# Design review: a nanobody against UPF0102 protein C0622_09675

The nanobody covers a mixed surface on UPF0102 protein C0622_09675 from Desulfuromonadaceae: the end of a helix, a basic loop and several strand segments, including one near the C-terminus whose backbone is open to hydrogen bonding. All structures and binding effects described here are computed, not measured.

Target sequence: MEPAITVKRSPVSVRPPCIVKPLLVCGNIWSVAVTDERLALGAWGEEQAVHYLEKLGMKILERNYRTPVGEIDIVARQRKLLVFVEVKTRRSNAFGTPQEAVGPRKQQQIIRTAQWYLQNLGETRLQPRFDVVAVLGRGNGAAEITHLVDAFSL

Starting nanobody: QVQLQESGGGLVQAGGSLRLSCTTSGFTVSNYGMSWFRQAPGEEREFVGEILAGGDRTRYADSVKGRFTISRDNAKNTFYLQMNSLKTEDTAVYYCARLRIYRPGDYNPEYYDPWGQGTQVTVSS

Predicted starting complex, target first:
Amino acid sequence: MEPAITVKRSPVSVRPPCIVKPLLVCGNIWSVAVTDERLALGAWGEEQAVHYLEKLGMKILERNYRTPVGEIDIVARQRKLLVFVEVKTRRSNAFGTPQEAVGPRKQQQIIRTAQWYLQNLGETRLQPRFDVVAVLGRGNGAAEITHLVDAFSL
Amino acid sequence: QVQLQESGGGLVQAGGSLRLSCTTSGFTVSNYGMSWFRQAPGEEREFVGEILAGGDRTRYADSVKGRFTISRDNAKNTFYLQMNSLKTEDTAVYYCARLRIYRPGDYNPEYYDPWGQGTQVTVSS
């Protein structure tokens, strides 16, 4: 039983070395391109999420905010609301569908990271909120957005 | 506790106007997308219109476009539906709801939490 957040860790396909049953050609060059495609998909998905959040009127404050206790994909602000966003991206023809839920361990990691962010701001009247933005790629450059507002809380 | 409460329903003659209010507590109304739905007897809840978080962007069902206007008063933490040129087919229980799952163009009632208790609007001919 795996939490939905494992979508970012989909297995990397292994291209067989130059073997074709019966038409495979021998080769030891292997799937660096598949890893690059997955990194590109994640970057594309984050860009789609950023664009979407900006259309909602949010100001993007941080991307890939890293601390010793974790990472937050996007930190955004909407008036007095400070939104910490987890982005989950899949292609429509990849393994599984985008999973929107964030498991308890990942939630705790995000919360701790958000607390680091808030401590560095000092005392503030900003209200934190934790959102998930799921991005489903359609293979033609189009994205389907599912935005889970206030997906979990402290 | 997050709560929504509709008010302003009643009986009105066709061609008339009515303003519904949705008073909210436990959250800041401008931080969330909010929608109005309606339900006639024996029917499923039908999307009426929405206002998106943070701004003034609104969208309306085709059946009410041009007649209904959604607005928000952040100081009063209140969400409104102004209904003009009312028709008998507008008769329904009207609900306000807070958006939790947003998929642009998809107004599945399961995407909303919480819901108000509803207020009856009856349009007589």
């Amino acid at each position: 039983m795996e939490p939905a957040i494992t979508v970012k860790r989909s297995p990397v396909s292994v291209r067989p070395p130059c073997i074709v049953k019966p038409l495979l050609v021998c080769g030891n060059i292997w799937s660096v391109a598949v890893t690059d495609e997955r990194l590109a998909l994640g970057a594309w998905g984050e860009e789609q999420a950023v664009h979407y959040l900006e259309k909602l009127g949010m100001k993007i404050l941080e991307r890939n905010y890293r601390t010793p206790v974790g990472e937050i994909d996007i930190v955004a602000r909407q008036r007095k609301l400070l939104v910490f966003v987890e982005v989950k991206t899949r292609r429509s023809n990849a393994f599984g569908t985008p999973q929107e839920a964030v498991g308890p361990r990942k939630q705790q990691q995000i919360i701790r990271t958000a607390q680091w962010y808030l401590q560095n701001l000092g005392e503030t009247r900003l209200q934190p909120r934790f959102d998930v933005v799921a991005v489903l790629g359609r293979g033609n450059g189009a994205a389907e957005i599912t935005h889970l507002v206030d997906a979990f809380s402290l | 506790q997050v709560q929504l409460q509709e008010s302003g329903g009643g009986l009105v003659q066709a061609g008339g106007s009515l303003r519904l209010s949705c008073t909210t507590s436990g959250f800041t109304v401008s931080n969330y997308g909010m929608s109005w739905f309606r339900q006639a007897p024996g029917e499923e809840r039908e999307f009426v219109g929405e206002i998106l978080a943070g701004g003034d962007r609104t969208r309306y069902a085709d059946s009410v476009k041009g007649r209904f206007t959604i607005s928000r008063d952040n100081a009063k933490n209140t969400f409104y539906l102004q209904m003009n040129s009312l028709k008998t087919e507008d008769t329904a229980v009207y609900y306000c709801a807070r958006l939790r799952i947003y998929r642009p163009g998809d107004y599945n009632p399961e995407y909303y939490d919480p819901w108000g208790q509803g207020t009856q609007v009856t349009v007589s001919s």

Numbering is sequential along each chain and follows no antibody scheme. The starting design, which is the first lead, engages the target through Asn31 and Tyr32 in CDR1 and Arg100, Tyr102 and Arg103 in CDR3.

## Candidate 1: p.Arg100Val and p.Tyr102Ala

Binder Arg100 hydrogen-bonds to the backbone of target Val149 and Asp150, while binder Tyr102 rests against target Tyr52 and pairs its backbone with that of His147. With both replaced, the modelled interaction gets much weaker. The nanobody cannot be placed reliably, perhaps because the smaller side chains leave CDR3 poorly supported, though neither replacement can be singled out.

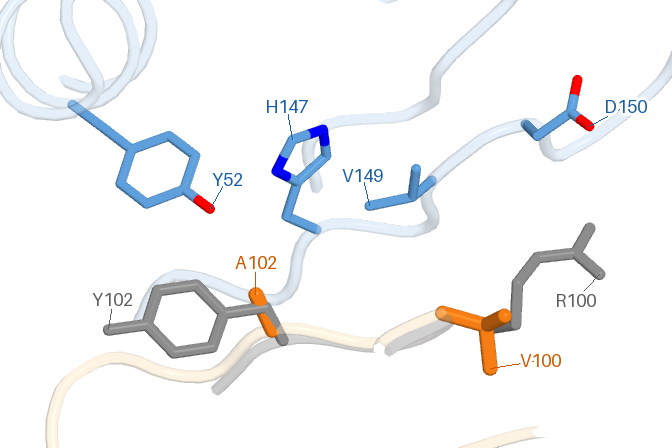
Binder p.Arg100Val and p.Tyr102Ala appear with old side chains in gray, new ones in orange, and target Tyr52, His147, Val149 and Asp150 in blue. Each close-up shows one of several predicted models, with close polar atoms joined by dashes; some don't hold up in repeat predictions, and the text doesn't count them.

## Candidate 2: p.Gly54Tyr and p.Arg100Tyr

Binder Gly54, in CDR2, only grazes target Gln78, whereas Arg100 bonds to the target backbone. Two tyrosines here are predicted to diminish binding sharply. No dependable binding mode emerges, and either the added bulk or the loss of arginine's hydrogen-bond donors could be responsible.

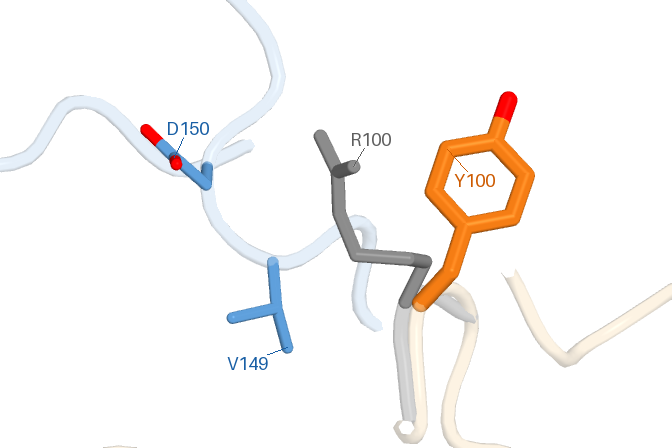
Binder p.Arg100Tyr is shown with target Val149 and Asp150.

## Candidate 3: p.Gly54Asn

The same binder glycine beside target Gln78 becomes asparagine. Predicted binding is essentially unchanged, and the starting design remains the current lead. Asn54 brushes target Lys55, Leu56 and Gln78, apparently too lightly to matter.

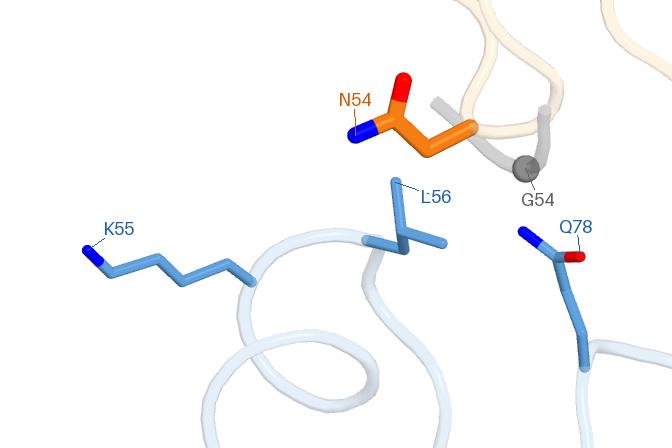
Target Lys55, Leu56 and Gln78 are drawn around binder p.Gly54Asn.

## Candidate 4: p.Tyr102Arg and p.Arg103Glu

Binder Tyr102 meets target Tyr52 and His147, and binder Arg103 lies against target Thr146 and hydrogen-bonds to it. The modelled interaction becomes far weaker, with no trustworthy placement. Losing the ring may contribute, as may bringing a negative charge near target Glu144.

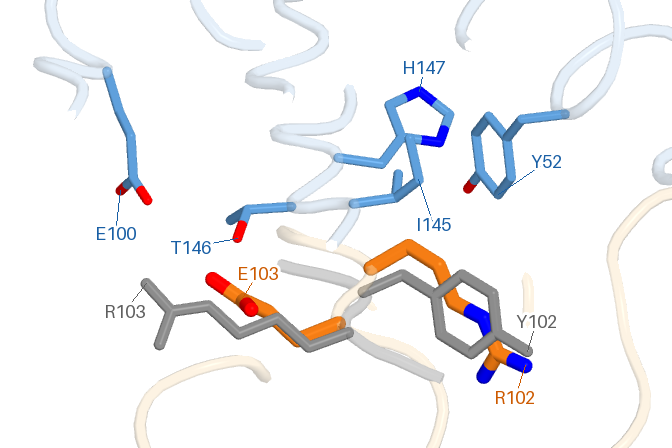
Binder p.Tyr102Arg and p.Arg103Glu are overlaid on the earlier design's pose, with target Tyr52, Glu100, Ile145, Thr146 and His147.

## Candidate 5: p.Gly54Asn and p.Tyr102His

Asparagine again replaces the binder glycine near target Gln78, and histidine replaces the ring lying against target Tyr52. The pair is predicted to boost binding greatly, and both replacements enter the current lead.

His102 keeps the contact with target Tyr52 and the backbone bond to His147, and adds a hydrogen bond to Tyr52. Binder Asn54 now sits against target Gly57. Elsewhere, binder Ser30 gains a backbone hydrogen bond to target Arg79, although binder Arg72 also comes close to that like charge.

Since Asn54 alone makes little difference, histidine appears to drive the gain, possibly with its help. The compact ring, whose nitrogens can donate or accept hydrogen bonds, seems well matched to the target tyrosine's hydroxyl.

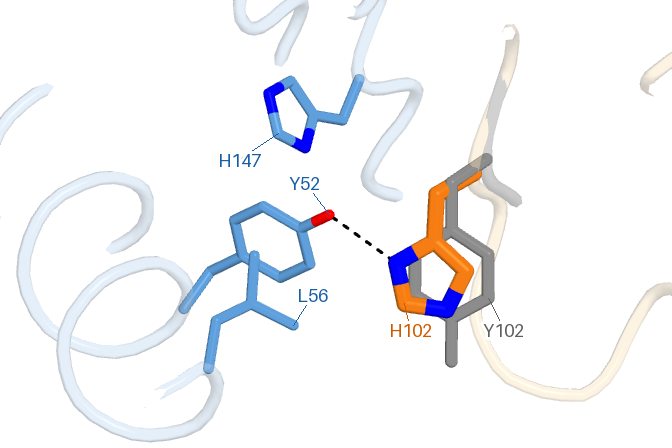
Binder p.Tyr102His is shown with target Tyr52, Leu56 and His147.

## Candidate 6: p.Arg100Trp

Tryptophan replaces the binder arginine that bonds to the backbone of target Val149 and Asp150. Predicted binding falls far below that of the current lead, and the complex has no reliable geometry. A broad, rigid ring probably cannot reach backbone carbonyls as the flexible arginine does.

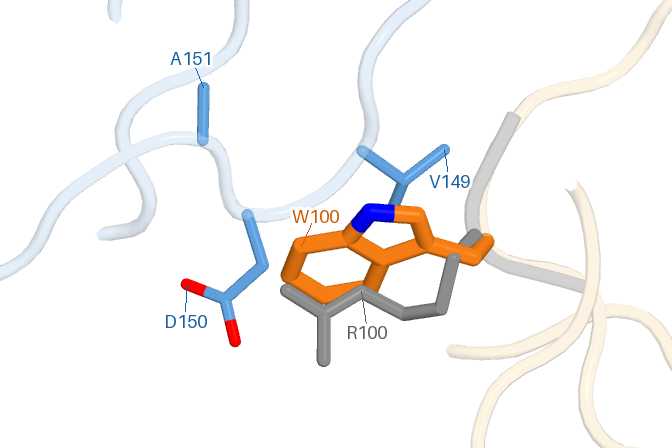
Binder p.Arg100Trp is overlaid on the earlier design's pose beside target Val149, Asp150 and Ala151.

## Candidate 7: p.Asn31Tyr

Binder Asn31 touches target Leu81 and makes a backbone hydrogen bond to target Arg129. With tyrosine, the modelled interaction gets stronger, so Tyr31 joins Asn54 and His102 in the current lead.

Tyr31 retains both contacts, leans on target Gln78 and hydrogen-bonds to the backbone of target Lys80. Binder Ser30 shifts its backbone bond from target Arg79 to Gln78, and binder Arg72 is no longer close to Arg79. A ring with a polar tip probably suits this spot by covering surface while reaching the loop backbone, and reduced charge repulsion may also help.

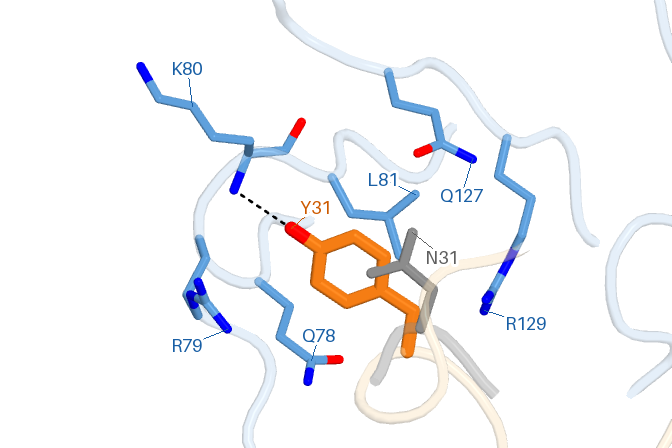
Binder p.Asn31Tyr appears among target Gln78, Arg79, Lys80, Leu81, Gln127 and Arg129.

## Candidate 8: p.His102Ala

Alanine removes the binder ring that touches and hydrogen-bonds to target Tyr52. This is predicted to diminish binding, and histidine stays. Only the backbone bond to target His147 survives at this position, suggesting that the side chain adds something beyond backbone pairing.

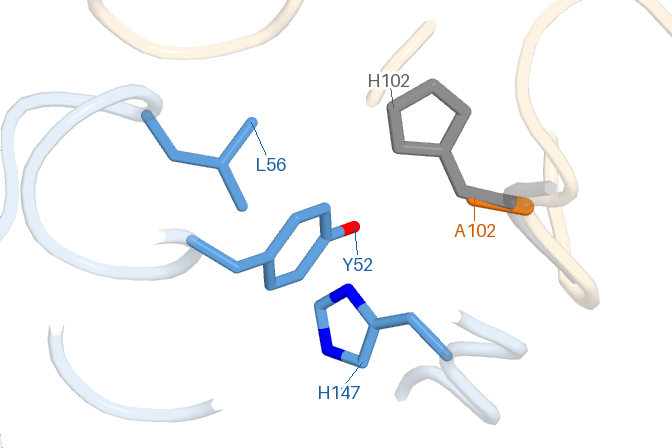
Target Tyr52, Leu56 and His147 accompany binder p.His102Ala.

## Candidate 9: p.Tyr31Leu

Binder Tyr31 contacts target Gln78, Lys80, Leu81 and Arg129. Leucine makes the modelled interaction much weaker. It lies against target Arg79 and Leu81 and keeps the Arg129 bond, but the Gln78 contact and Lys80 bond disappear, as does the bond from binder Ser30 to Gln78. Hydrophobic bulk alone seems insufficient here.

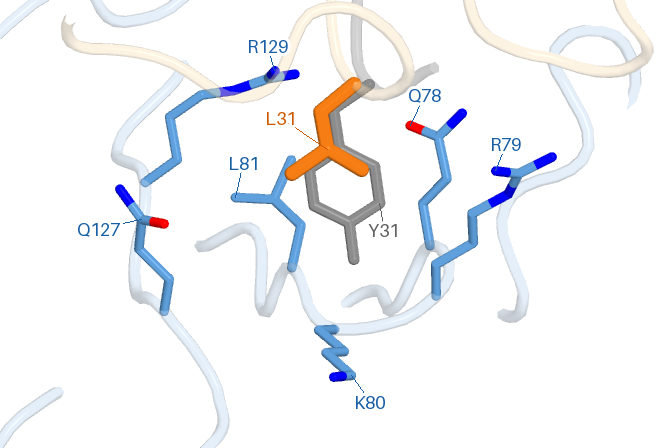
Binder p.Tyr31Leu is shown with target Gln78 through Leu81, Gln127 and Arg129.

## Candidate 10: p.Tyr31Asn and p.Ile101Tyr

Binder Tyr31, which reaches the target's Lys80 loop, reverts to asparagine, while binder Ile101, in slight contact with target Thr146 and His147, becomes tyrosine. Expected binding drops steeply, and no credible placement remains. This sequence differs from candidate 5 only at position 101, which implicates Tyr101 in the loss of placement. Its larger ring may disturb CDR3.

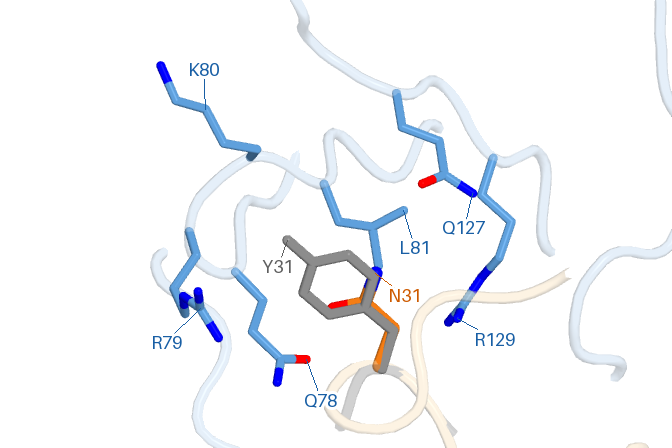
Binder p.Tyr31Asn is overlaid on the earlier design's pose, with target Gln78 through Leu81, Gln127 and Arg129.

## Candidate 11: p.Tyr31Leu and p.Arg57Gln

Leucine again replaces the binder tyrosine against target Gln78 and Leu81, and glutamine replaces binder Arg57, which skims target Lys55. The modelled interaction is far weaker than the current lead's.

Gln57 bonds to the backbone of target Lys55, and binder Arg103 gains a hydrogen bond to target Thr146. However, Leu31 lacks the Gln78 and Lys80 contacts, binder Ser30 loses its bond, and binder Tyr32 no longer rests on target Arg129. The new bonds apparently cannot offset these losses.

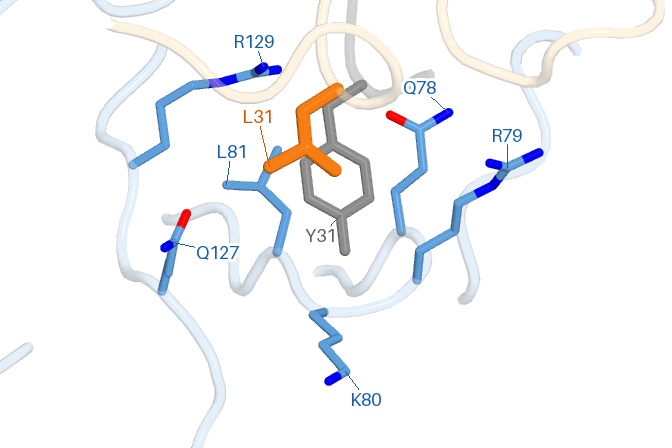
Target Gln78 through Leu81, Gln127 and Arg129 are drawn with binder p.Tyr31Leu.

## Candidate 12: p.Leu99Ile

Binder Leu99 makes only glancing contact with target Val149. Its isomer is predicted to diminish binding and is not kept. Ile99 remains just as peripheral, but binder His102 loses its close packing with target Tyr52, while binder Arg57 settles against target Lys55. The local contact does not explain the result, though branching nearer the backbone may shift CDR3.

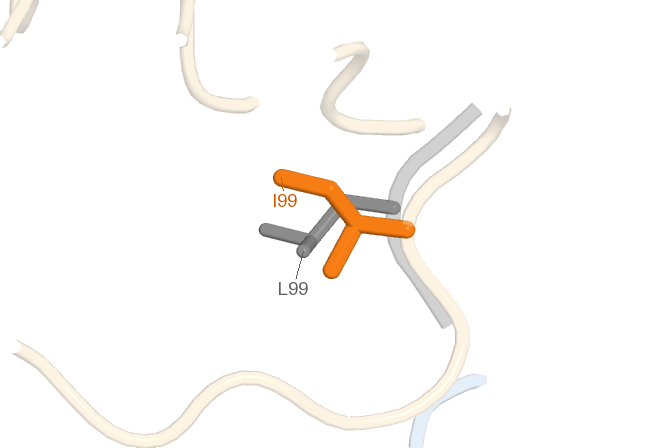
Binder p.Leu99Ile is shown with no target residue near enough to draw.

## Candidate 13: p.Thr28Ser and p.Tyr32Ser

Binder Thr28 grazes target Gln127, while binder Tyr32 lies against target Arg129 and Val149 and hydrogen-bonds to Asp150. Two serines leave the modelled interaction much weaker. Neither holds a consistent target contact, and binder Ser30 loses its bond to target Gln78. Tyr32 has more contacts to lose, but the two effects are not separated.

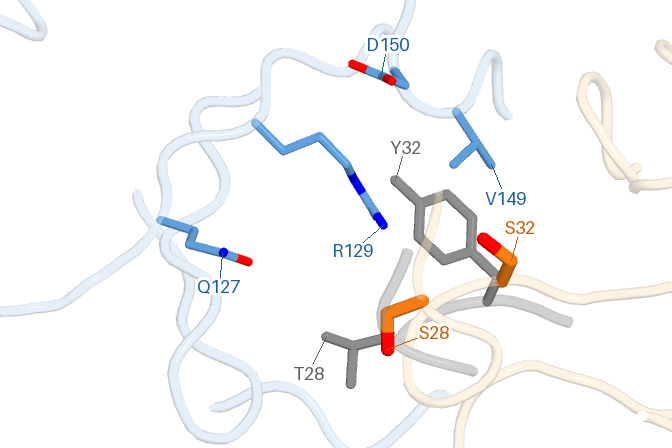
Binder p.Thr28Ser and p.Tyr32Ser appear with target Gln127, Arg129, Val149 and Asp150.

## Candidate 14: p.Tyr31Ile and p.His102Tyr

Binder Tyr31 hydrogen-bonds to the backbone of target Lys80, and binder His102 to target Tyr52. Replacing both is predicted to diminish binding severely. The nanobody's position becomes uncertain, plausibly because two loops lose a polar anchor at once.

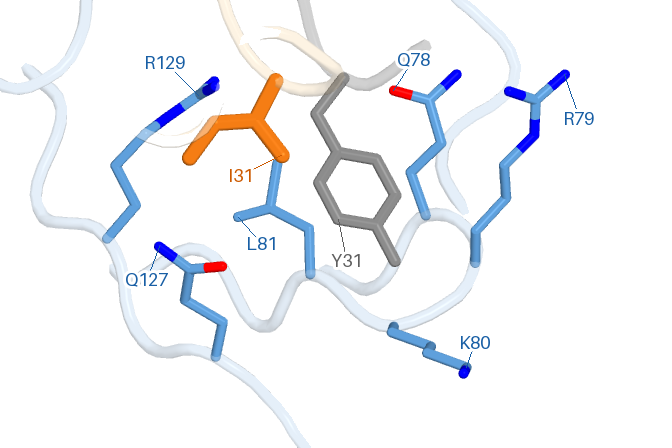
Binder p.Tyr31Ile is shown with target Gln78 through Leu81, Gln127 and Arg129.

## Candidate 15: p.His102Tyr

Binder His102, the partner of target Tyr52, reverts to tyrosine on its own. The modelled interaction gets much weaker, and the current lead stands. Tyr102 still touches Tyr52 and pairs with the target's His147 backbone, but makes no hydrogen bond to Tyr52. Alanine also lacks that bond yet costs less, so tyrosine's size may be an added liability.

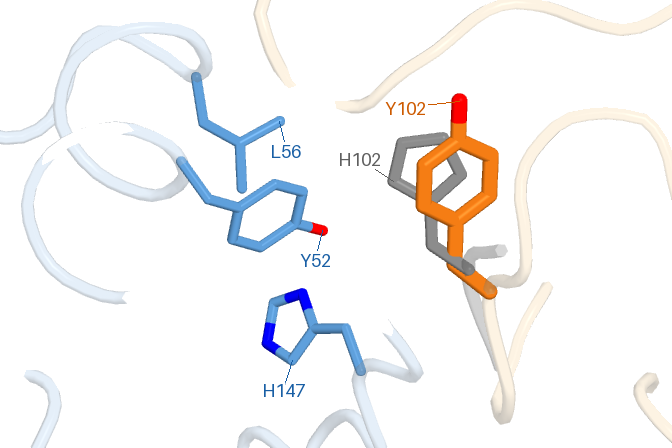
Binder p.His102Tyr appears beside target Tyr52, Leu56 and His147.

## Final design: p.Asn31Tyr, p.Gly54Asn and p.Tyr102His

Candidate 7 is the best overall, with a confidently modelled interface and far stronger predicted binding than the starting design.

Final nanobody: QVQLQESGGGLVQAGGSLRLSCTTSGFTVSYYGMSWFRQAPGEEREFVGEILANGDRTRYADSVKGRFTISRDNAKNTFYLQMNSLKTEDTAVYYCARLRIHRPGDYNPEYYDPWGQGTQVTVSS

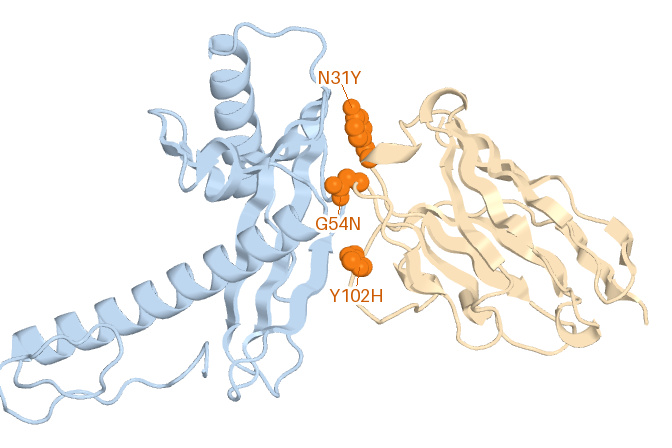
The whole final complex shows the target in pale blue and the binder in pale orange, with side chains that differ from the start as orange spheres.

## What this target wants from a binder

In CDR1, the predictions favor aromatic rings with polar tips. Binder Tyr31 covers target Gln78 and Leu81 and bonds to the Lys80 backbone, while binder Tyr32 spans target Arg129, Val149 and Asp150. In CDR2, Asn54 fits against target Leu56 and Gly57, though it shows no benefit alone.

In CDR3, they favor backbone pairing with target Val149 and His147, carried by arginine at binder position 100 and by a compact, hydrogen-bonding histidine at 102 facing target Tyr52. Binder Arg103 touches target Thr146 and forms a salt bridge with Glu144, which suggests keeping its positive charge, although it is never replaced alone.

The predictions argue against leucine at binder position 31, isoleucine at 99, large rings at 100 or 101, and alanine or tyrosine at 102. On the weaker evidence of paired replacements, they also discourage isoleucine at 31, serine at 32 and an acidic side chain at 103.